Designing a minibinder against the Brachyspira ATP synthase epsilon chain

A glutamate stands among the largely nonpolar strand residues of this binding site on the ATP synthase epsilon chain from Brachyspira. The binder facing it has 66 residues and three helices. Every structure and outcome here is a computed prediction, and binding has not been measured.

Target sequence, possibly one domain of the protein: MASNTIKTKKALTCSVITKEGPVIRSMKIEHIEIPSYAGYISIYSEHCPYIVSINYGELKIYDENGQLTNLYVEGGIVEVAQNVIGVLTEKALFPNNINIEELNEKIDKINKQKAINEEEAKRNKQEIEKYKKQIEIASK

Starting binder: SEEERKRRRREEFRAYRRRRIEYVEEGIAALIAAGLPPEAAGSLRDLFTPEILKRFYDELEEEMDF

A model of the two together, with the target as the first chain:
């Protein structure tokens, strides 16, 4: 009997890649949830070709068994076509690689420095928000 | 012939890879034109290198085993 897998195009794969190399290689998934500038976006199989920019936050990858793999991601894009999702990101951290004590020290350091002007205050607030998001992800 | 089939598959994959890279280049340009913050645009330029894209699509080629 010949294989009849030719007509099934249900396998959706996801790779997460940074400048240092692949973090996740061609994982079979059910769907992915992305922190974009336009808000929270979900991509399932048979999605039309799509490209979106990554803001920062928690990337949630659900495999075909409902198992969650989550990461902190910051910057980059997600592109999808032909059931292949590529996550090209500047930073990708698994929760167990996030050092909460180090991040709290960075937050304290910024709070002690007092911003000189409004632009520096805005940048400092954004950095603290990113550190706090990483701490939230690591604490679950 | 078997050799002709292998050559045709390699050509098809190279064509697929070119189209995918063009798609990403066009998509990044569109995202920048839509008004990405300067930091986000800078990050896309740093991540958009031939070496990173080639590595990604080389992994895809390994999955397209026939």
């Amino acid at each position: 009997m010949a294989s009849n897998t030719i007509k099934t195009k249900k396998a959706l794969t996801c790779s997460v890649i940074t400048k240092e190399g692949p973090v996740i290689r061609s994982m079979k998934i059910e769907h992915i949830e992305i922190p974009s500038y336009a808000g929270y976006i979900s991509i399932y199989s048979e999605h039309c070709p799509y490209i979106v920019s990554i803001n920062y936050g928690e990337l949630k990858i659900y495999d075909e068994n409902g198992q969650l793999t989550n990461l902190y991601v910051e910057g980059g894009i997600v592109e999808v076509a032909q059931n292949v999702i590529g996550v090209l990101t500047e930073k990708a951290l698994f929760p167990n690689n996030i050092n909460i004590e180090e991040l709290n020290e960075k937050i304290d350091k910024i709070n002690k420095q007092k911003a000189i002007n409004e632009e520096e205050a805005k940048r400092n607030k954004q950095e603290i928000e990113k550190y706090k998001k990483q701490i939230e992800i690591a604490s679950k | 012939s078997e050799e002709e089939r292998k050559r045709r598959r390699r050509e098809e994959f190279r064509a697929y890879r070119r189209r995918r890279i063009e798609y990403v280049e066009e998509g990044i340009a569109a995202l920048i034109a839509a008004g990405l913050p300067p930091e986000a645009a800078g990050s896309l330029r740093d991540l958009f290198t031939p070496e990173i894209l080639k590595r990604f699509y080389d992994e895809l080629e390994e999955e397209m085993d026939f």

That glutamate is target E79, which begins in a salt bridge with binder R20 on helix 1. Helix 2 lies against target Y37, G76 and I77, while helix 3 covers target I17, V84 and G86. Each design makes one or two swaps in the parent, the best binder so far, and is compared with it.

Design 1. R18Q changes a helix 1 residue with no lasting target contact, and L60R replaces a helix 3 leucine resting on target V84. The design ranks higher and becomes the parent, carrying both swaps forward. Q18 stays out of the interface, while R60 lies against target I17 and forms a salt bridge with target E79. Arginine's long stem and charged tip plausibly suit this mixed surface, though the two swaps' contributions cannot be separated.

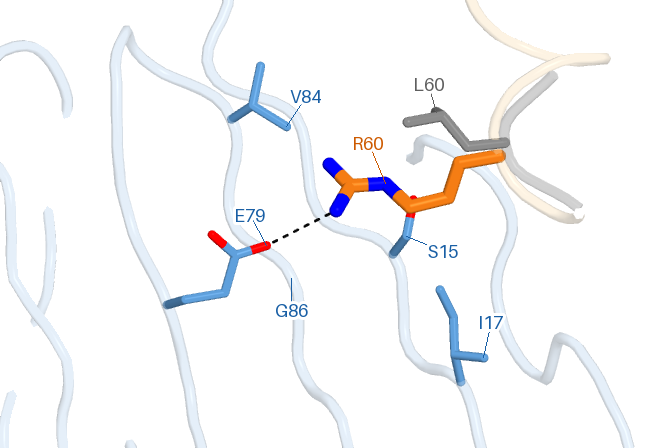
L60R near target I17, E79 and V84, with the old binder overlaid on the new pose, the old side chain gray, the new one orange and target residues blue. These views use one predicted model apiece and draw its polar contacts as dashes; the description keeps to bonds found in a majority of the models.

Design 2. E63Q removes the charge from a helix 3 glutamate that touches target R25 and S26 and hydrogen-bonds to the latter's backbone. The ranking is essentially unchanged, so the parent stays. Q63 holds no consistent contact; elsewhere, binder L47 gains target L88 and binder L36 loses target S53. The glutamate's contacts appear dispensable in this parent.

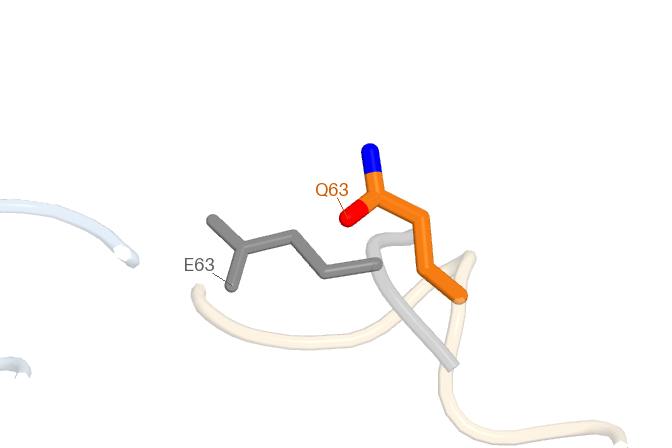
E63Q, with the old binder overlaid on the new pose and no target residue near enough to draw.

Design 3. F48L shrinks a residue in the loop before helix 3, where phenylalanine touches target G76 and L88. Predicted affinity increases greatly, and this design becomes the parent. L48 sits against target I77 and L88, while binder F56 adds target V87 and binder R60 adds target S15 and G86. Although helix 1 gives up some contacts, the smaller, branched side chain may let helix 3 settle more closely onto the strands.

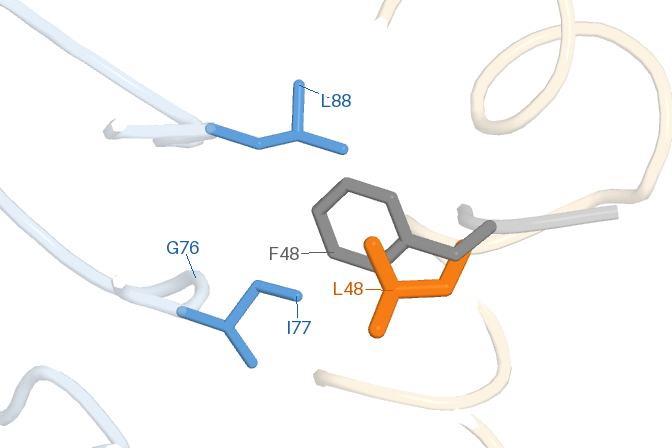
F48L beside target G76, I77 and L88.

Design 4. A40K replaces a helix 2 alanine lying against target Y37, and R55A removes a helix 3 arginine hydrogen-bonded to the backbone of target K19. The pair is strongly disfavored by the calculation. K40 still touches the tyrosine but comes near target K130, and A55 makes no stable contact. Repulsion between the lysines and the missing hydrogen bond could both contribute.

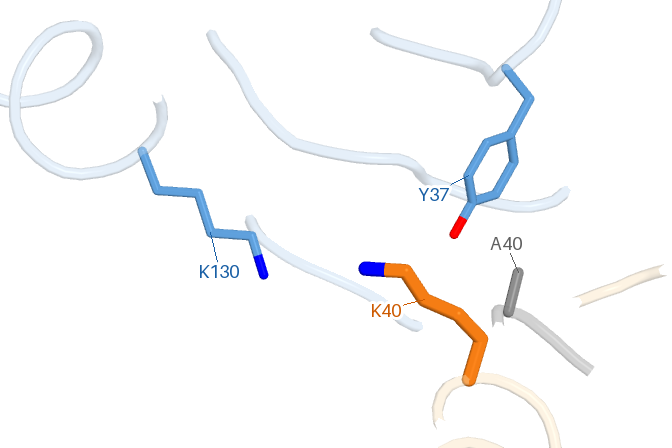
A40K with target Y37 and K130.

Design 5. A40Y puts an aromatic ring in place of the same alanine beside target Y37. It ranks far lower. Y40 keeps that contact, but binder F56 loses target V87, and binder R60 loses target S15 and I17. Extra bulk on helix 2 may shift the binder enough to loosen helix 3.

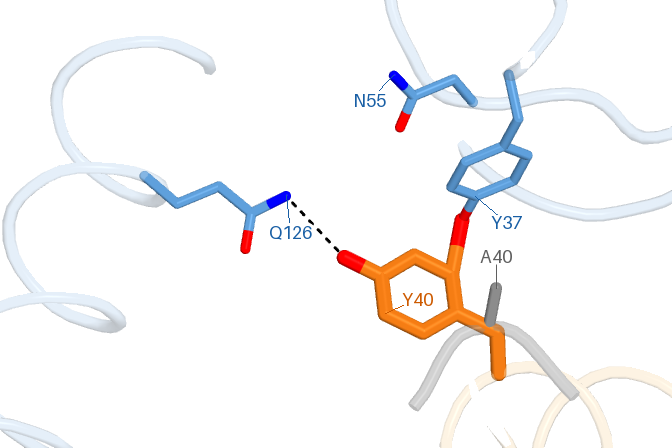
A40Y with target Y37, N55 and Q126.

Design 6. A40K is combined with E63Q. In the parent, A40 touches target Y37, while E63 hydrogen-bonds to target S15 and S26 and touches target V84. The swaps are predicted to destabilize the complex greatly. The binder cannot be placed reliably, so contacts offer no explanation. Design 2 casts suspicion toward the lysine, but it tested E63Q in a different parent.

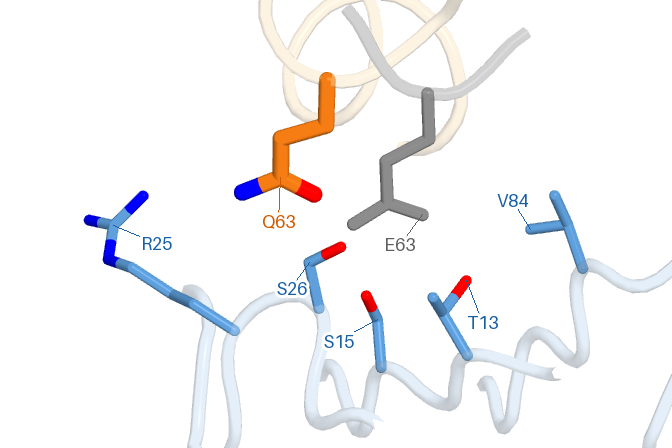
E63Q with target S15, R25, S26 and V84.

Design 7. A40H changes the alanine against target Y37, and D65T changes a tail residue that only grazes target Q82. Predicted affinity decreases. H40 both touches and hydrogen-bonds to the tyrosine, T65 remains peripheral, and binder L44 loses target I77. The new hydrogen bond may not repay the cost of a larger residue, although an effect of D65T cannot be excluded.

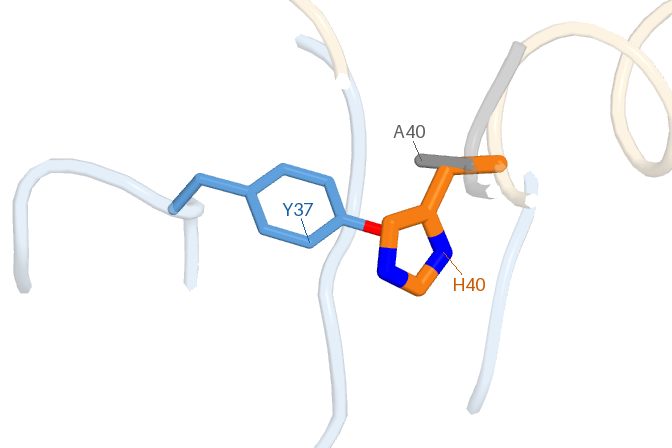
A40H beside target Y37.

Design 8. L48E replaces the loop leucine on target I77 and L88, and Y57Q replaces a helix 3 tyrosine that touches and hydrogen-bonds to target E79. This design ranks far below the parent. No dependable pose emerges. Burying a carboxylate against nonpolar side chains is generally costly, and removing the tyrosine may add to the penalty.

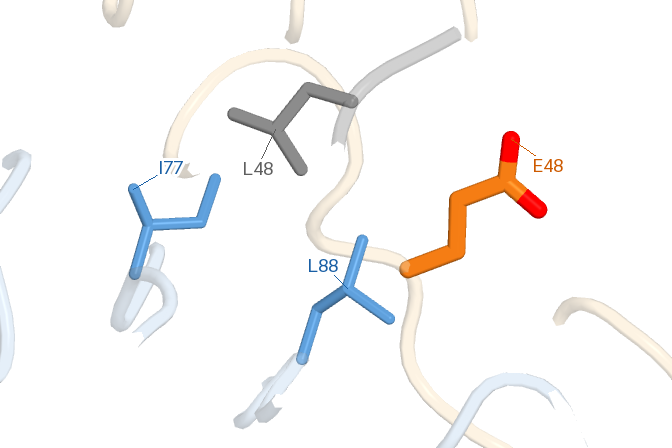
L48E near target I77 and L88, with the variant overlaid on the parent's pose.

Design 9. E59F and E63Q remove two acids from helix 3. E59 touches target I17 and P22 and forms a salt bridge with target R25; E63 hydrogen-bonds to target S15 and S26. Together the swaps are predicted to weaken binding sharply. F59 meets target I17, G21 and P22, while Q63 merely touches target S26. Binder E62 takes over the salt bridge, apparently without making up for the lost polar interactions.

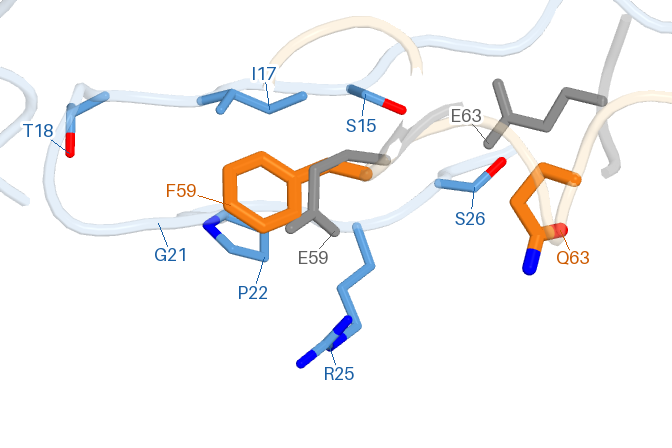
E59F and E63Q with target S15, I17, G21, P22, R25 and S26.

Design 10. I52F enlarges a helix 3 residue lying on target K19 and L88. It ranks about level with the parent and is not carried forward. F52 keeps those neighbors and adds target I17 and T18, but binder F56, E59 and R60 each give up some packing. Gains and losses along the helix may cancel.

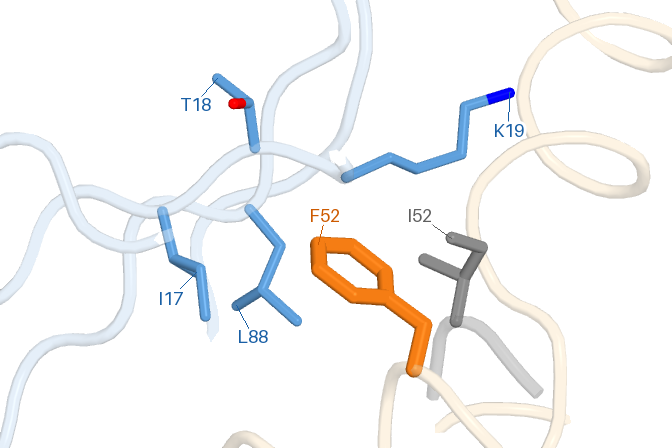
I52F with target I17, T18, K19 and L88.

Design 11. E39L changes a helix 2 residue without a regular target partner, and F56A removes the helix 3 ring covering target I17, G86, V87 and L88. Predicted affinity decreases steeply. L39 also finds no partner, and A56 only brushes target I17 and L88. Glycine leaves room on a strand's surface for a ring, so uncovering the patch around target G86 is the likelier cause.

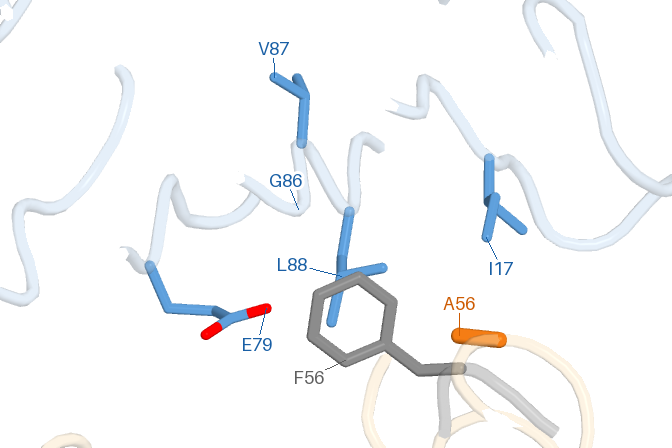
F56A with target I17, G86, V87 and L88.

Design 12. L47Q replaces a helix 2 leucine touching target K19, T89 and E90, while F56W enlarges the ring over target G86 and its neighbors. The calculation strongly disfavors the combination. Q47 retains only target E90, W56 misses target V87, and binder E59 loses its salt bridge to target R25. Both reduced packing at 47 and an awkward fit at 56 are plausible causes.

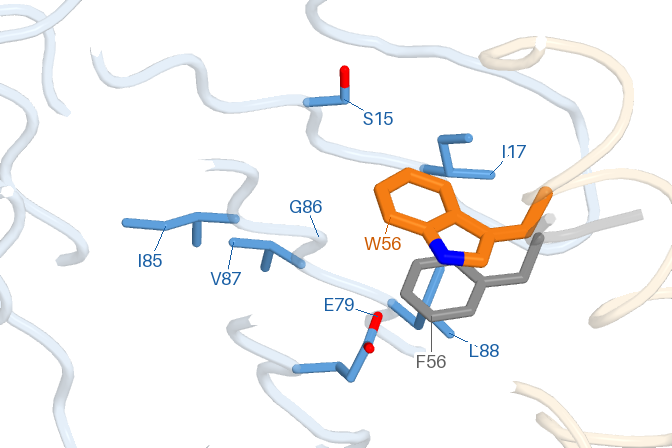
F56W with target I17, G86, V87 and L88.

Design 13. L47V shortens the leucine on target K19, T89 and E90, again alongside F56W over the target G86 patch. The design ranks much lower. V47 reaches only target E90, while W56 gains target S15 but lacks target V87. A nonpolar residue at 47 is therefore no rescue, suggesting that leucine's reach, phenylalanine's fit or both matter.

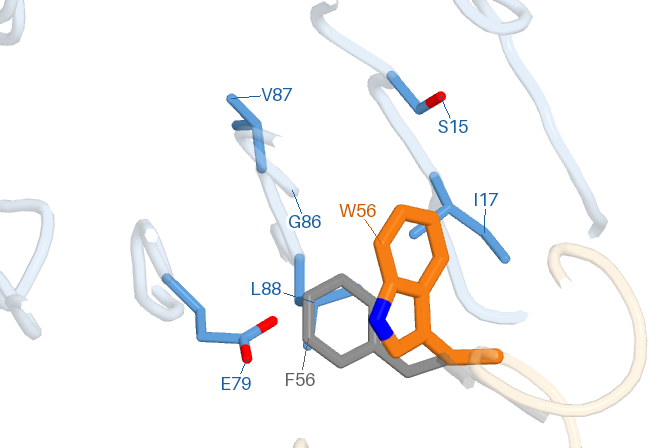
F56W with target S15, I17, G86, V87 and L88.

Design 14. L53I alters a helix 3 residue in marginal contact with target L88. R60K replaces the arginine that lies across target S15, I17 and G86 and pairs with target E79. The swaps are predicted to weaken binding greatly. I53 remains marginal, while K60 trades the arginine's contacts for a hydrogen bond to target S26. Positive charge alone seems insufficient at 60, though L53I may share the cost.

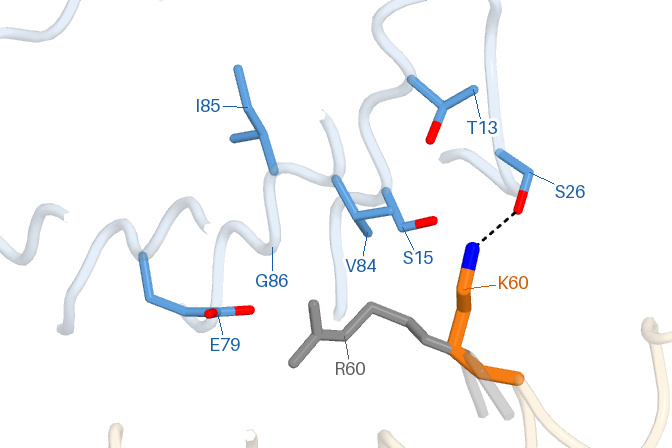
R60K with target S15, S26, E79 and G86.

Design 15. E59L replaces the glutamate that touches target I17 and P22 and pairs with target R25. This single swap is predicted to destabilize the complex substantially. L59 keeps only target P22, and binder R55 loses its hydrogen bond to target K19. Read with design 9, this suggests that nonpolar packing cannot replace the salt bridge at this position.

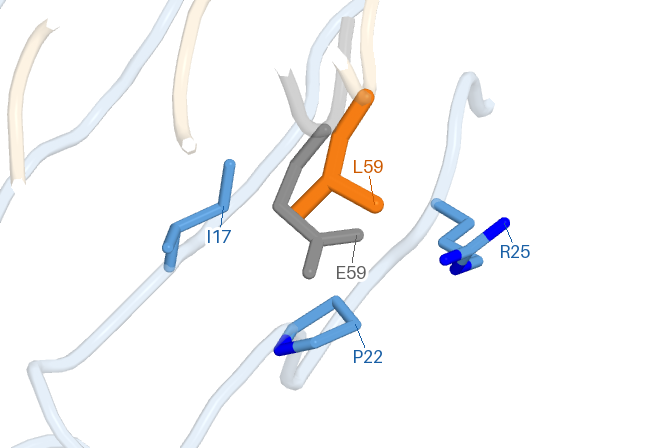
E59L with target I17, P22 and R25.

Design 16. L44Y replaces a helix 2 leucine on target G76 and I77, and F56Y adds a hydroxyl to the ring on target I17, G86, V87 and L88. The design falls far lower in rank. Its pose is too uncertain for contacts to be read. Either patch may lack room for a larger side chain with a polar tip.

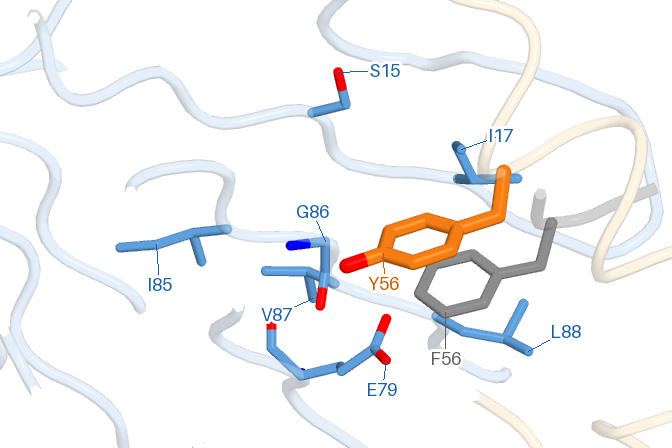
F56Y near target I17, G86, V87 and L88, with the variant overlaid on the parent's pose.

Design 17. R20F and R60D replace both arginines that pair with target E79; R60 also rests on target S15, I17 and G86. There is a large decrease in predicted affinity. The calculation finds no trustworthy placement for the binder. Removing the glutamate's positive partners while introducing an acid nearby probably turns attraction into repulsion.

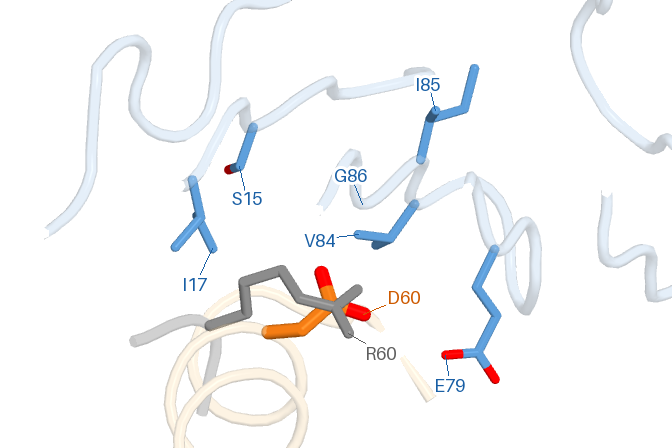
R60D with target S15, I17, E79 and G86.

Design 18. A40F enlarges the alanine against target Y37, and L47N makes the residue on target K19, T89 and E90 polar. The result is heavily disfavored by the calculation. F40 touches target Y37 and N55, and N47 hydrogen-bonds to target K19 and E90, yet binder I52, F56 and Y57 all lose some packing. As in design 5, changes on helix 2 may unseat helix 3.

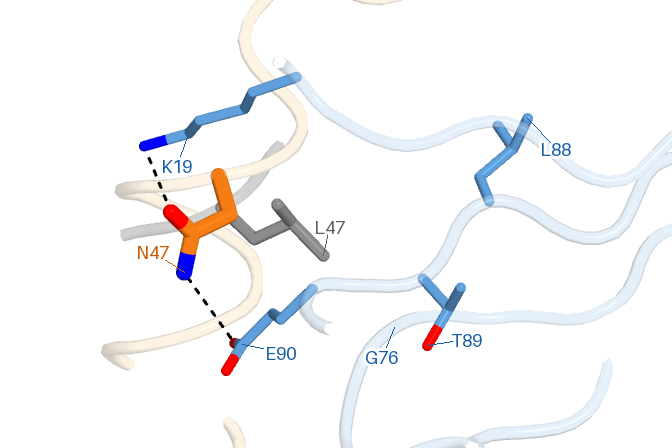
L47N with target K19, T89 and E90.

The best overall is design 3, which carries R18Q, L60R and F48L. It ranks far higher than the starting binder, and its interface is predicted with confidence.

Final binder: SEEERKRRRREEFRAYRQRRIEYVEEGIAALIAAGLPPEAAGSLRDLLTPEILKRFYDEREEEMDF

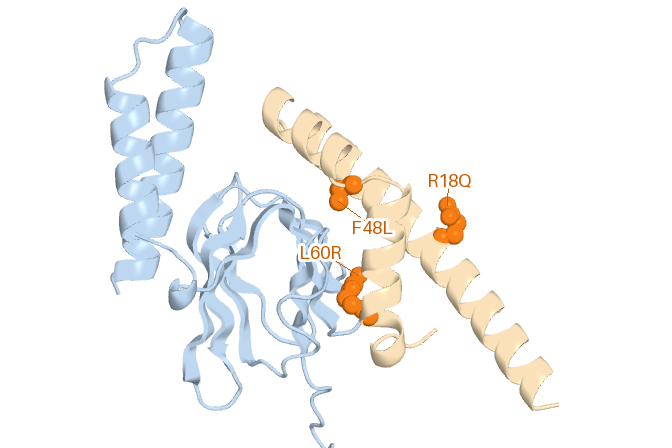
The whole final complex, with the target pale blue, the binder pale orange and side chains that differ from the start as orange spheres.

The predictions favor a closely fitted nonpolar core. Leucine is preferred to phenylalanine at binder position 48, against target I77 and L88. Phenylalanine at 56 covers the target G86 patch, and leucines at 44 and 47 extend the packing, although these three positions were changed only in paired swaps. Position 40 appears to need a small residue such as alanine beside target Y37.

Around that core, the predictions favor matched polar partners: binder R20, Y57 and R60 around target E79, and binder E59 opposite target R25. Binder R55 and E63 add hydrogen bonds of less certain value, and position 52 accepts either isoleucine or phenylalanine. The calculations argue against bulk at 40, a nonpolar residue at 59 and, on the evidence of paired swaps, an acid at 48, a change of size at 56, or lysine or aspartate at 60. They also give no advantage to new local contacts that come at the expense of helix 3's fit along the strands.